# Designing a minibinder for a CdiI immunity protein

One asparagine on a target helix meets side chains from two binder helices at once, surrounded by a mixture of hydrophobic and charged residues. It belongs to a CdiI immunity protein domain-containing protein, the target of the 80-residue helical minibinder examined here. All structures and binding outcomes below are computed, and none comes from a measurement.

Target sequence: MTNKEIETLDLFIYRTSMWINPIDKNTITSFIHGFEAGTDKKSFTSLLKDYLESEHNINGSNQGWPNQVLLYAQKNELSWSNAFLELGITIISKLKTVANNELS

Starting binder sequence: SKLEAMKKDLENTIERIKKKMEDLKAKVKSEEGIKEAKELEKALMEIEKKVKSANSEEEVFELREEAFEILRKIIEMLNQ

In silico complex, binder last:
């Protein structure tokens, strides 16, 4: 993932209301899928899936990462959107680390 | 109501951020890191108080943004 792409997703997560309305599962999922359709790799959703599987034992399903976020939200008594934002902050931090390693 | 659902959702989010704050406090060892962690904890507690008294969706939304900024800073410090 390029630094520009990481910065764009970081801004989306930081100021979601500037990009979409309403802020919910469907609008967020559509934005992320649209964003990743324009990139070579689905780095954000791949890392999110791997993180939820390895750190939280939440495996993927036919619905993919949006269902993994739903299970995380239900487990932790969060709305889907707040669960996504919490996870998104973590994944953006990991993407920044991966990008720095690729440059070095 | 939507306002009350938003407040409850944010209160749950704040409780999760408090757990991350405890992880940060257990990890930081420098005087500067300890001071920064205390300032973040103070800010989080002020947000929690404001959520309980919030009377509008706009106020709760702004408090939510403030809470997630604190989480972002905690995670940045945890990854150092």
């Amino acid at each position: 993932m390029t630094n520009k792409e990481i910065e764009t997703l970081d801004l989306f997560i930081y100021r979601t209301s500037m990009w979409i309305n309403p802020i919910d599962k469907n609008t967020i999922t559509s934005f992320i899928h649209g964003f990743e359709a324009g990139t070579d790799k689905k780095s954000f959703t791949s890392l999110l899936k791997d993180y939820l599987e390895s750190e939280h034992n939440i495996n993927g399903s036919n619905q993919g990462w949006p269902n993994q976020v739903l299970l995380y939200a239900q487990k932790n008594e969060l709305s889907w959107s707040n669960a996504f934002l919490e996870l998104g902050i973590t994944i953006i931090s990991k993407l920044k680390t991966v990008a720095n390693n690729e440059l070095s | 109501s939507k306002l009350e659902a938003m407040k409850k959702d944010l209160e749950n989010t704040i409780e999760r951020i408090k757990k991350k704050m405890e992880d940060l406090k257990a990890k930081v060892k420098s005087e500067e890191g300890i001071k920064e962690a205390k300032e973040l904890e103070k800010a989080l507690m002020e947000i929690e108080k404001k959520v309980k008294s919030a009377n509008s969706e706009e106020e709760v939304f702004e408090l939510r943004e403030e809470a997630f900024e604190i989480l972002r800073k905690i995670i940045e410090m945890l990854n150092q």

The binder faces the target with helices 1 and 3, and both reach that asparagine, target Asn82. Edits are always to the binder. Each design is compared with the baseline, the best design so far, which at first is the starting sequence.

## Arg72Glu

What does Arg72Glu do to binding?

Prediction: It weakens binding greatly, and the baseline stays. Binder Arg72, on helix 3, forms a salt bridge with target Asp10 and rests against Ile89, close to Lys96. The variant cannot be placed reliably, so its contacts are unknown. Facing Asp10 with another negative charge probably costs more than any attraction to Lys96 returns.

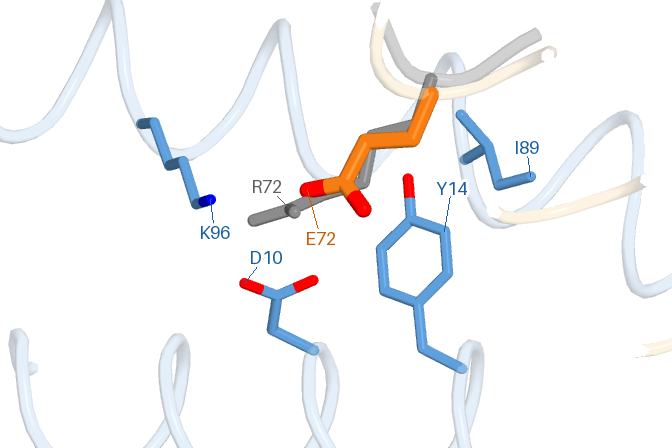
Arg72Glu, with the old side chain in gray, the new one in orange, and target Asp10, Tyr14, Ile89 and Lys96 in blue. These views use one predicted model apiece and draw its polar contacts as dashes; only those that persist from model to model count as bonds in the text.

## Phe68Tyr and Asn79Gly

Would Phe68Tyr with Asn79Gly be a gain or a loss for binding?

Prediction: A loss, so neither is kept. On helix 3, binder Phe68 lies against target Asn82, Leu85, Glu86 and Ile89, while binder Asn79 hydrogen-bonds to target Ser93. The variant's binding geometry is uncertain. Tyrosine adds a hydroxyl that may be awkward to bury, and glycine removes a polar side chain and tends to loosen helices. Either could be responsible.

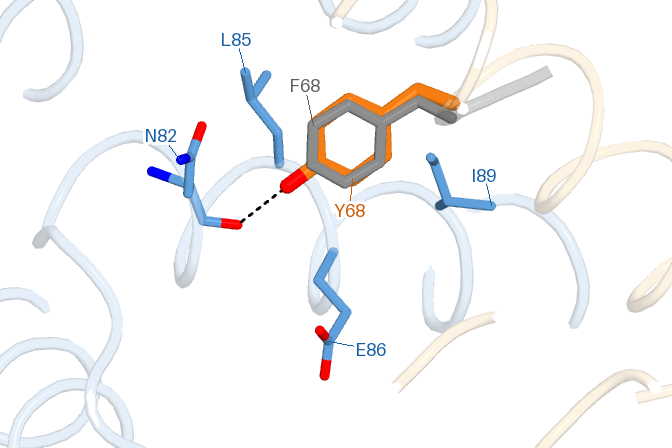
Phe68Tyr beside target Asn82, Leu85, Glu86 and Ile89.

## Arg16Tyr

Is Arg16Tyr a gain-of-affinity edit?

Prediction: No, it reduces affinity, and arginine stays. From helix 1, binder Arg16 hydrogen-bonds to target Tyr72 and Asn76, leans on Leu78 and forms a salt bridge with Glu86. No dependable pose emerges for the variant, but a rigid, neutral ring is unlikely to reproduce this network and cannot supply the charge.

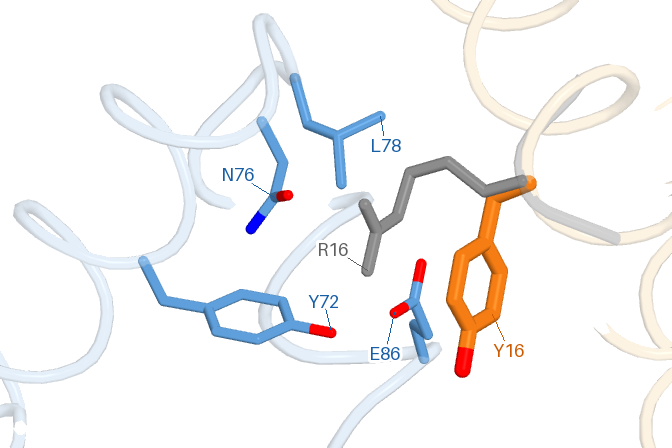
Arg16Tyr laid onto the earlier design's pose, with target Tyr72, Asn76, Leu78 and Glu86.

## Ile75Val

How does Ile75Val look for binding?

Prediction: Promising: binding improves, and Val75 joins the baseline. This helix 3 position touches target Ile89 both before and after the edit. Valine remains hydrophobic with one carbon fewer and may fit more comfortably, although the unchanged contact does not explain the gain.

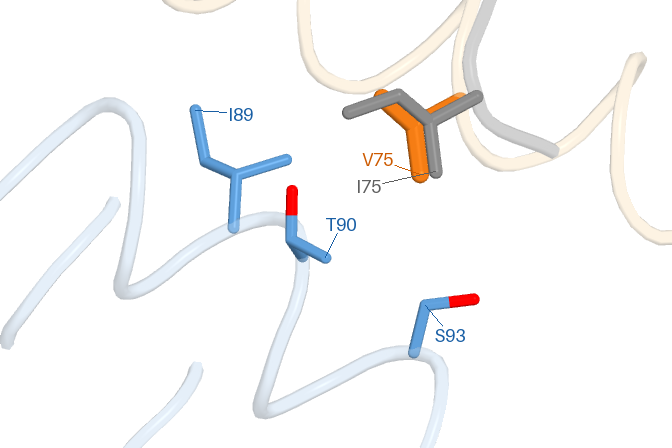
Ile75Val near target Ile89, Thr90 and Ser93.

## Glu69Asn

Is the Glu69Asn design better, worse or the same as the baseline for binding?

Prediction: About the same, so the baseline keeps Glu69. This helix 3 glutamate lies against target Tyr14 and hydrogen-bonds to it. Asparagine keeps the packing without the bond, while binder Glu65 gains a salt bridge with target Arg15. The two changes may offset each other.

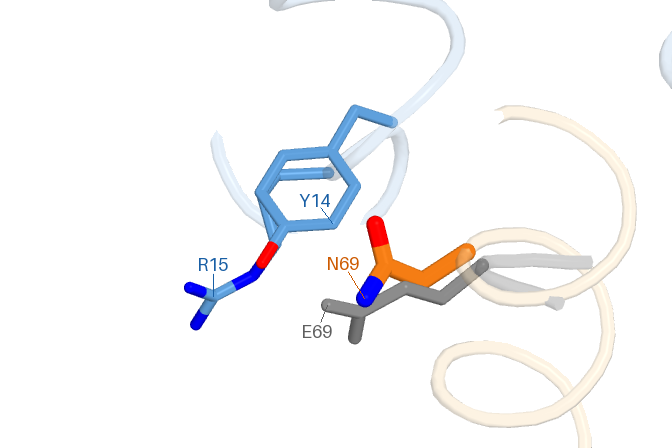
Glu69Asn beside target Tyr14 and Arg15.

## Asn12Tyr and Arg16Met

What do Asn12Tyr and Arg16Met together do to binding?

Prediction: They weaken it sharply, and both are dropped. On helix 1, binder Asn12 hydrogen-bonds to the backbone of target Glu77, and binder Arg16 engages target Tyr72, Asn76, Leu78 and Glu86. The variant has no trustworthy placement. Methionine offers length without charge or hydrogen-bond donors, a plausible cause, but the bulky tyrosine may also contribute.

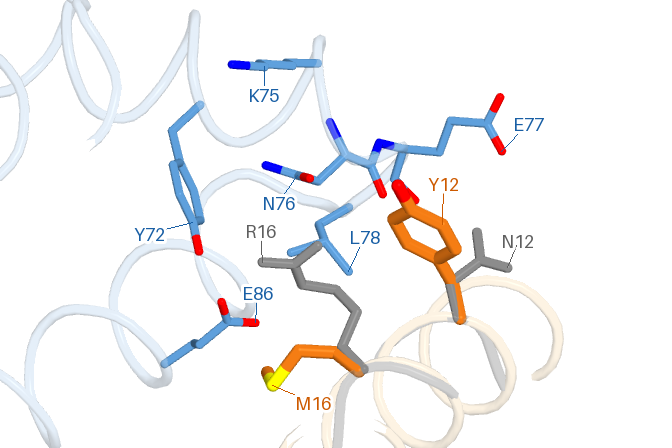
Arg16Met and Asn12Tyr laid onto the earlier design's pose, near target Tyr72, Asn76, Glu77, Leu78 and Glu86.

## Arg16Glu

Would Arg16Glu be a gain or a loss for binding?

Prediction: A large loss, leaving the baseline unchanged. The binder shifts, and position 16 gives up target Tyr72, Asn76 and Glu86, hydrogen-bonding instead to Ser79 and Asn82 while still touching Leu78. Binder Asp9 loses its hold on target Ser79, and binder Lys20 now pairs with target Glu86. Repulsion between the new glutamate and Glu86 probably drives this rearrangement, and the new bonds apparently fail to compensate.

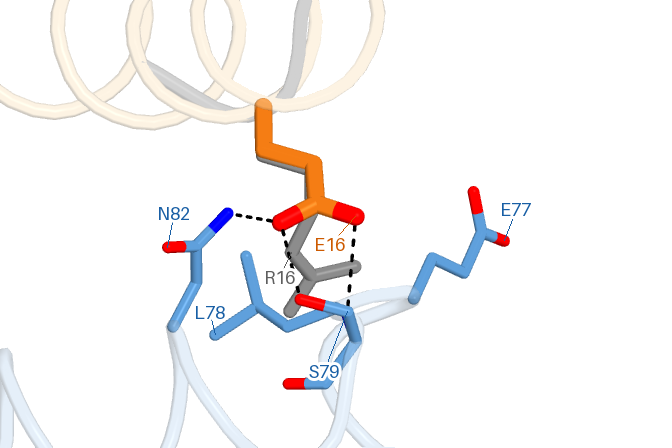
Arg16Glu with the old binder laid onto the new pose, beside target Glu77, Leu78, Ser79 and Asn82.

## Glu69Arg and Asn79Thr

Do Glu69Arg and Asn79Thr make a gain-of-affinity pair?

Prediction: Yes, affinity improves, and both helix 3 edits are carried forward. Binder Arg69 stays against target Tyr14 but lacks the glutamate's hydrogen bond. Binder Thr79 bonds to target Ser93, as asparagine does. These contacts offer no clear reason for the gain, and neither edit can take the credit alone.

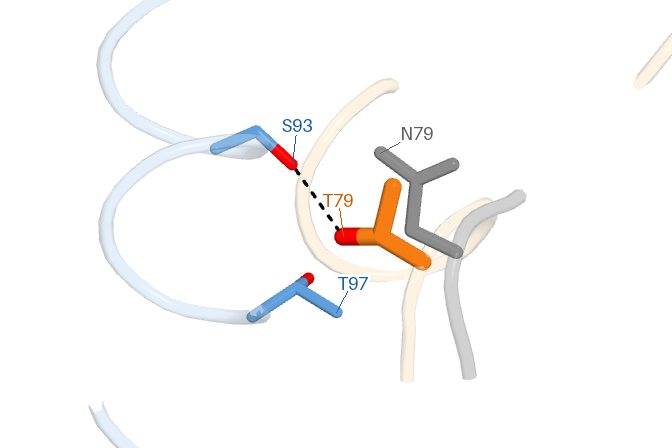
Asn79Thr near target Ser93 and Thr97.

## Arg16Lys and Phe68Tyr

How does Arg16Lys with Phe68Tyr look for binding?

Prediction: Very poor; binding deteriorates steeply, and the baseline stands. Binder Arg16 and Phe68 both contact target Glu86, from different helices, and with both replaced the pose is uncertain. Lysine keeps the charge and tyrosine keeps the ring, so chemical similarity is no guarantee. This pair cannot show which edit is costly.

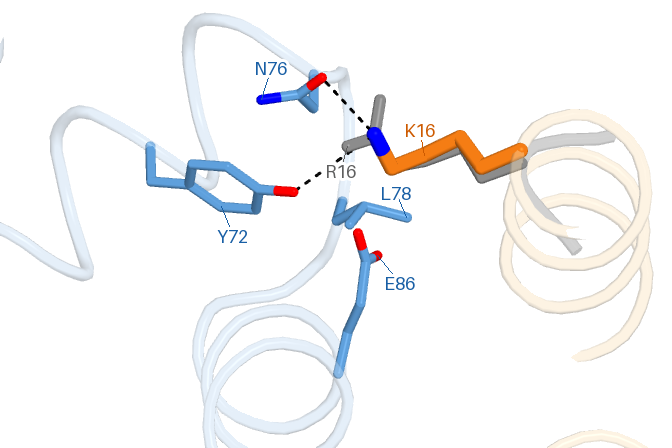
Arg16Lys beside target Tyr72, Asn76, Leu78 and Glu86.

## Thr13Ser

Does the Thr13Ser design bind better than the baseline, worse or the same?

Prediction: Better, and Ser13 is adopted. On helix 1, binder Thr13 hydrogen-bonds to target Asn82, whereas serine here only grazes Leu78 and Asn82. The contacts do not account for the improvement. Removing threonine's methyl branch might ease crowding or suit the helix better.

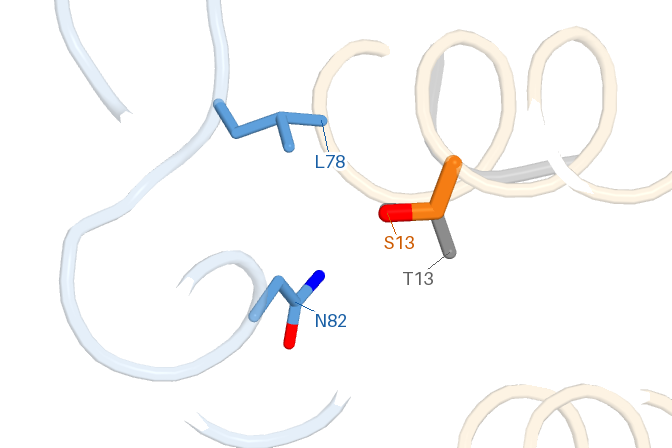
Thr13Ser near target Leu78 and Asn82.

## Arg69Asn

What does Arg69Asn do to binding?

Prediction: Nothing notable; binding holds steady, and Arg69 remains. Either side chain rests on target Tyr14. Elsewhere, binder Glu65 gains a salt bridge with target Arg15, and binder Arg72 loses touch with Tyr14. Position 69 seems not to need a positive charge.

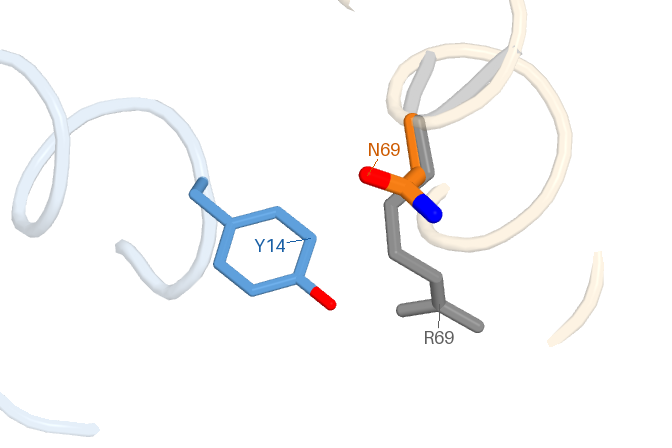
Arg69Asn beside target Tyr14.

## Glu76Tyr and Thr79Asp

Would Glu76Tyr with Thr79Asp be a gain or a loss for binding?

Prediction: A gain, and both enter the baseline. Near the end of helix 3, binder Glu76 has no stable target contact. Tyrosine there hydrogen-bonds to target Asp10 and lies against Asp10, Ser93 and Lys96. Binder Asp79 keeps the hydrogen bond to target Ser93 and adds packing, while binder Phe68 loses contact with target Ile89. The extended interface is a likely explanation, though the two contributions cannot be separated.

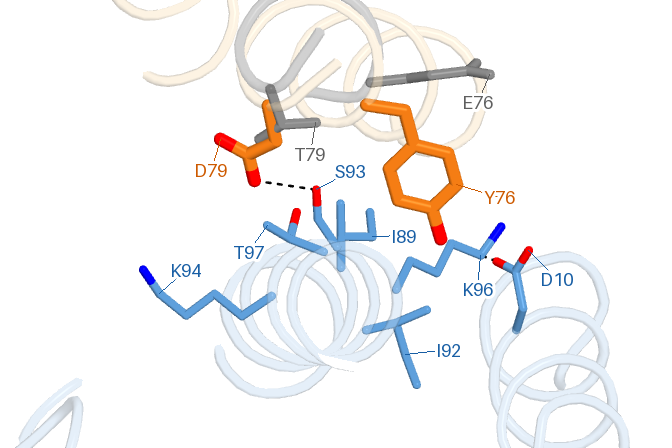
Glu76Tyr and Thr79Asp with target residues including Asp10, Ser93 and Lys96.

## Phe61Trp and Phe68Tyr

Do Phe61Trp and Phe68Tyr together raise affinity?

Prediction: No, they reduce it, so both phenylalanines stay. On helix 3, binder Phe61 touches target Ser17 and Ile23, but tryptophan retains only Ile23. Binder Tyr68 keeps phenylalanine's partners and adds target Ile89. Meanwhile, binder Asp9 and Arg16 lose packing against target Ser79 and Glu86, respectively. The larger rings may disturb the seating of helix 1. Phe68Tyr recurs in unfavorable pairs, which makes it a suspect without isolating its effect.

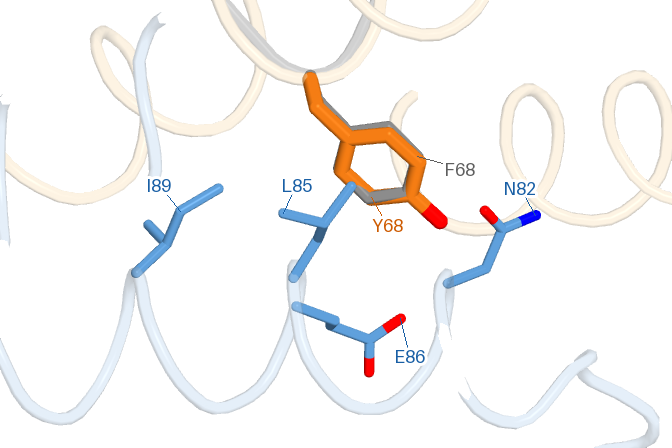
Phe68Tyr among target Asn82, Leu85, Glu86 and Ile89.

## Arg69Asn on the updated baseline

With binder Tyr76 and Asp79 in place, how does Arg69Asn look for binding?

Prediction: Unremarkable, with binding essentially unchanged, and Arg69 is retained. Asparagine again preserves the packing against target Tyr14, supporting the idea that this contact accepts side chains of quite different length and charge.

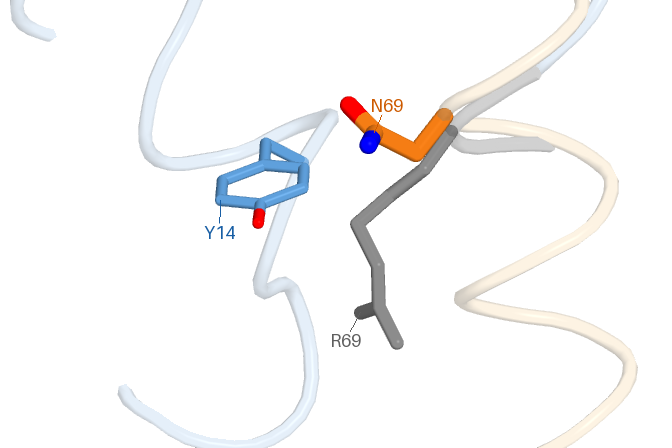
Arg69Asn next to target Tyr14.

## Glu39Arg

Is the Glu39Arg design better, worse or the same as the baseline for binding?

Prediction: About the same, and the edit is not kept. Binder position 39 sits on helix 2, where neither side chain makes lasting contact with the target. A charge reversal probably matters little without a partner across the interface.

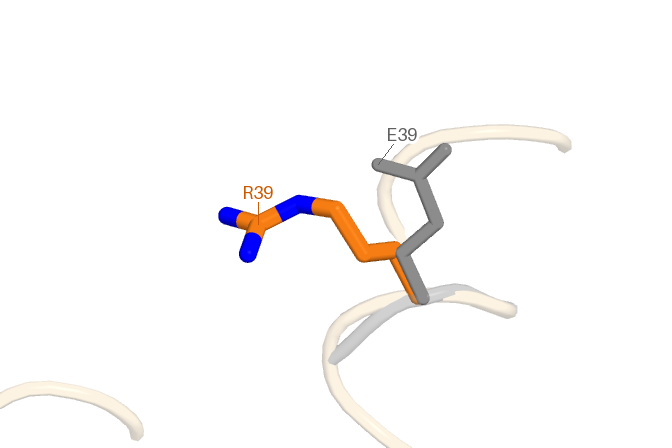
Glu39Arg, with no target residue close enough to be drawn.

## Arg69Lys and Val75Ser

What do Arg69Lys and Val75Ser together do to binding?

Prediction: They weaken it greatly, and neither is retained. Binder Lys69 still rests on target Tyr14 but brings its charge near the positive Arg15. Binder Ser75 only brushes target Ile89 and Ser93, giving up valine's hydrophobic packing, and binder Tyr76 stops packing against target Asp10. Given the tolerance of position 69 so far, serine is the likelier cause, although repulsion at the lysine cannot be excluded.

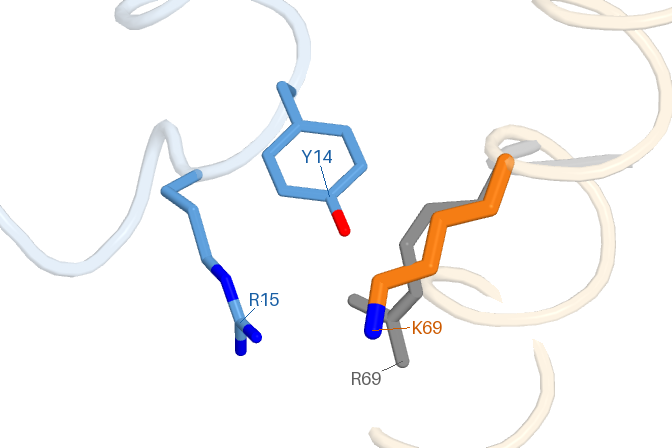
Arg69Lys beside target Tyr14 and Arg15.

## Arg64Asn

Would Arg64Asn be a gain or a loss for binding?

Prediction: A gain, so Asn64 joins the baseline. On helix 3, binder Arg64 hydrogen-bonds to target Ser81 and Asn82 and presses against the latter. Asparagine keeps only the bond to Asn82. Binder Asp9 gains packing on that same target residue, while binder Arg16 loses packing on target Glu86. A shorter side chain may let its neighbors settle around Asn82.

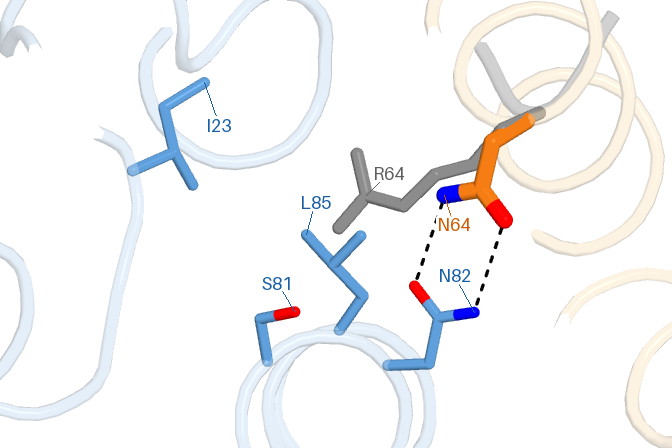
Arg64Asn near target Ile23, Ser81, Asn82 and Leu85.

## Arg16Lys

Is Arg16Lys on its own a gain-of-affinity edit?

Prediction: No, affinity is about unchanged, and Arg16 stays. Lysine preserves the hydrogen bonds to target Tyr72 and Asn76, the contact with Leu78 and the salt bridge with Glu86, against which it also packs. A long, positive side chain appears sufficient. This points toward Phe68Tyr, or the combination, as the problem when the two are paired, though that design has a different baseline.

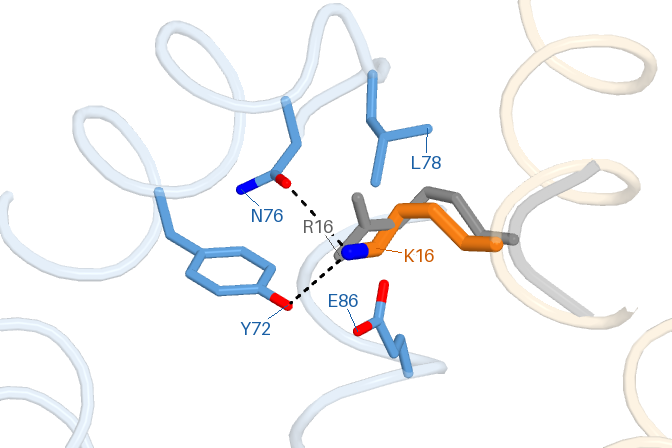
Arg16Lys with target Tyr72, Asn76, Leu78 and Glu86.

## The resulting binder

The best design overall is the one completed by Arg64Asn. It carries Thr13Ser, Arg64Asn, Glu69Arg, Ile75Val, Glu76Tyr and Asn79Asp relative to the start, and is predicted to bind far better. Its interface is modelled with confidence, and in that model binder Ser13 does hydrogen-bond to target Asn82.

Final binder sequence: SKLEAMKKDLENSIERIKKKMEDLKAKVKSEEGIKEAKELEKALMEIEKKVKSANSEEEVFELNEEAFRILRKIVYMLDQ

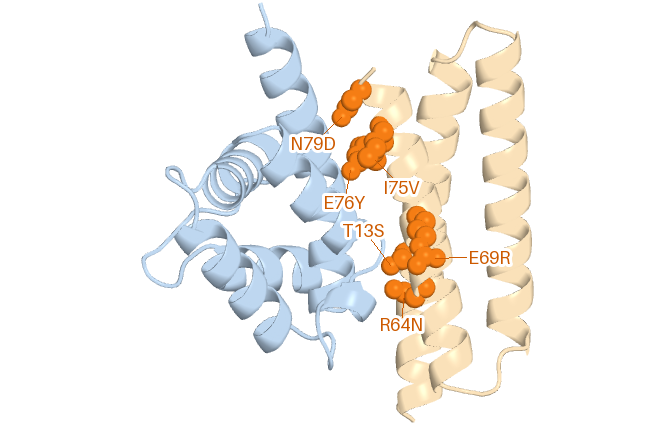
The whole final complex, with the target in pale blue, the binder in pale orange and side chains that differ from the start as orange spheres.

## What this target wants from a binder

The predictions favor positive side chains opposite two target acids: arginine or lysine at binder position 16 for Glu86, and arginine at binder position 72 for Asp10. Around target Asn82 they favor compact polar residues, binder Ser13 and Asn64. Binder Asp9 and Asn12 hold the backbone of the adjoining target loop, though neither is tested alone.

Along helix 3, binder Phe61, Phe68, Leu71 and Val75 supply the hydrophobic packing, with valine preferred to isoleucine against target Ile89. Binder Tyr76 and Asp79 are favored as a pair, reaching target Asp10, Ser93 and Lys96. Binder positions 39 and 69 tolerate the single edits tried.

The predictions argue most clearly against glutamate at binder position 16 or 72, and against tyrosine at 16. Tyrosine at 12 or 68, methionine at 16, tryptophan at 61, lysine at 69, serine at 75 and glycine at 79 appear only in unfavorable pairs, so their individual effects remain uncertain. Of these, Tyr68 and Ser75 look the most prudent to avoid.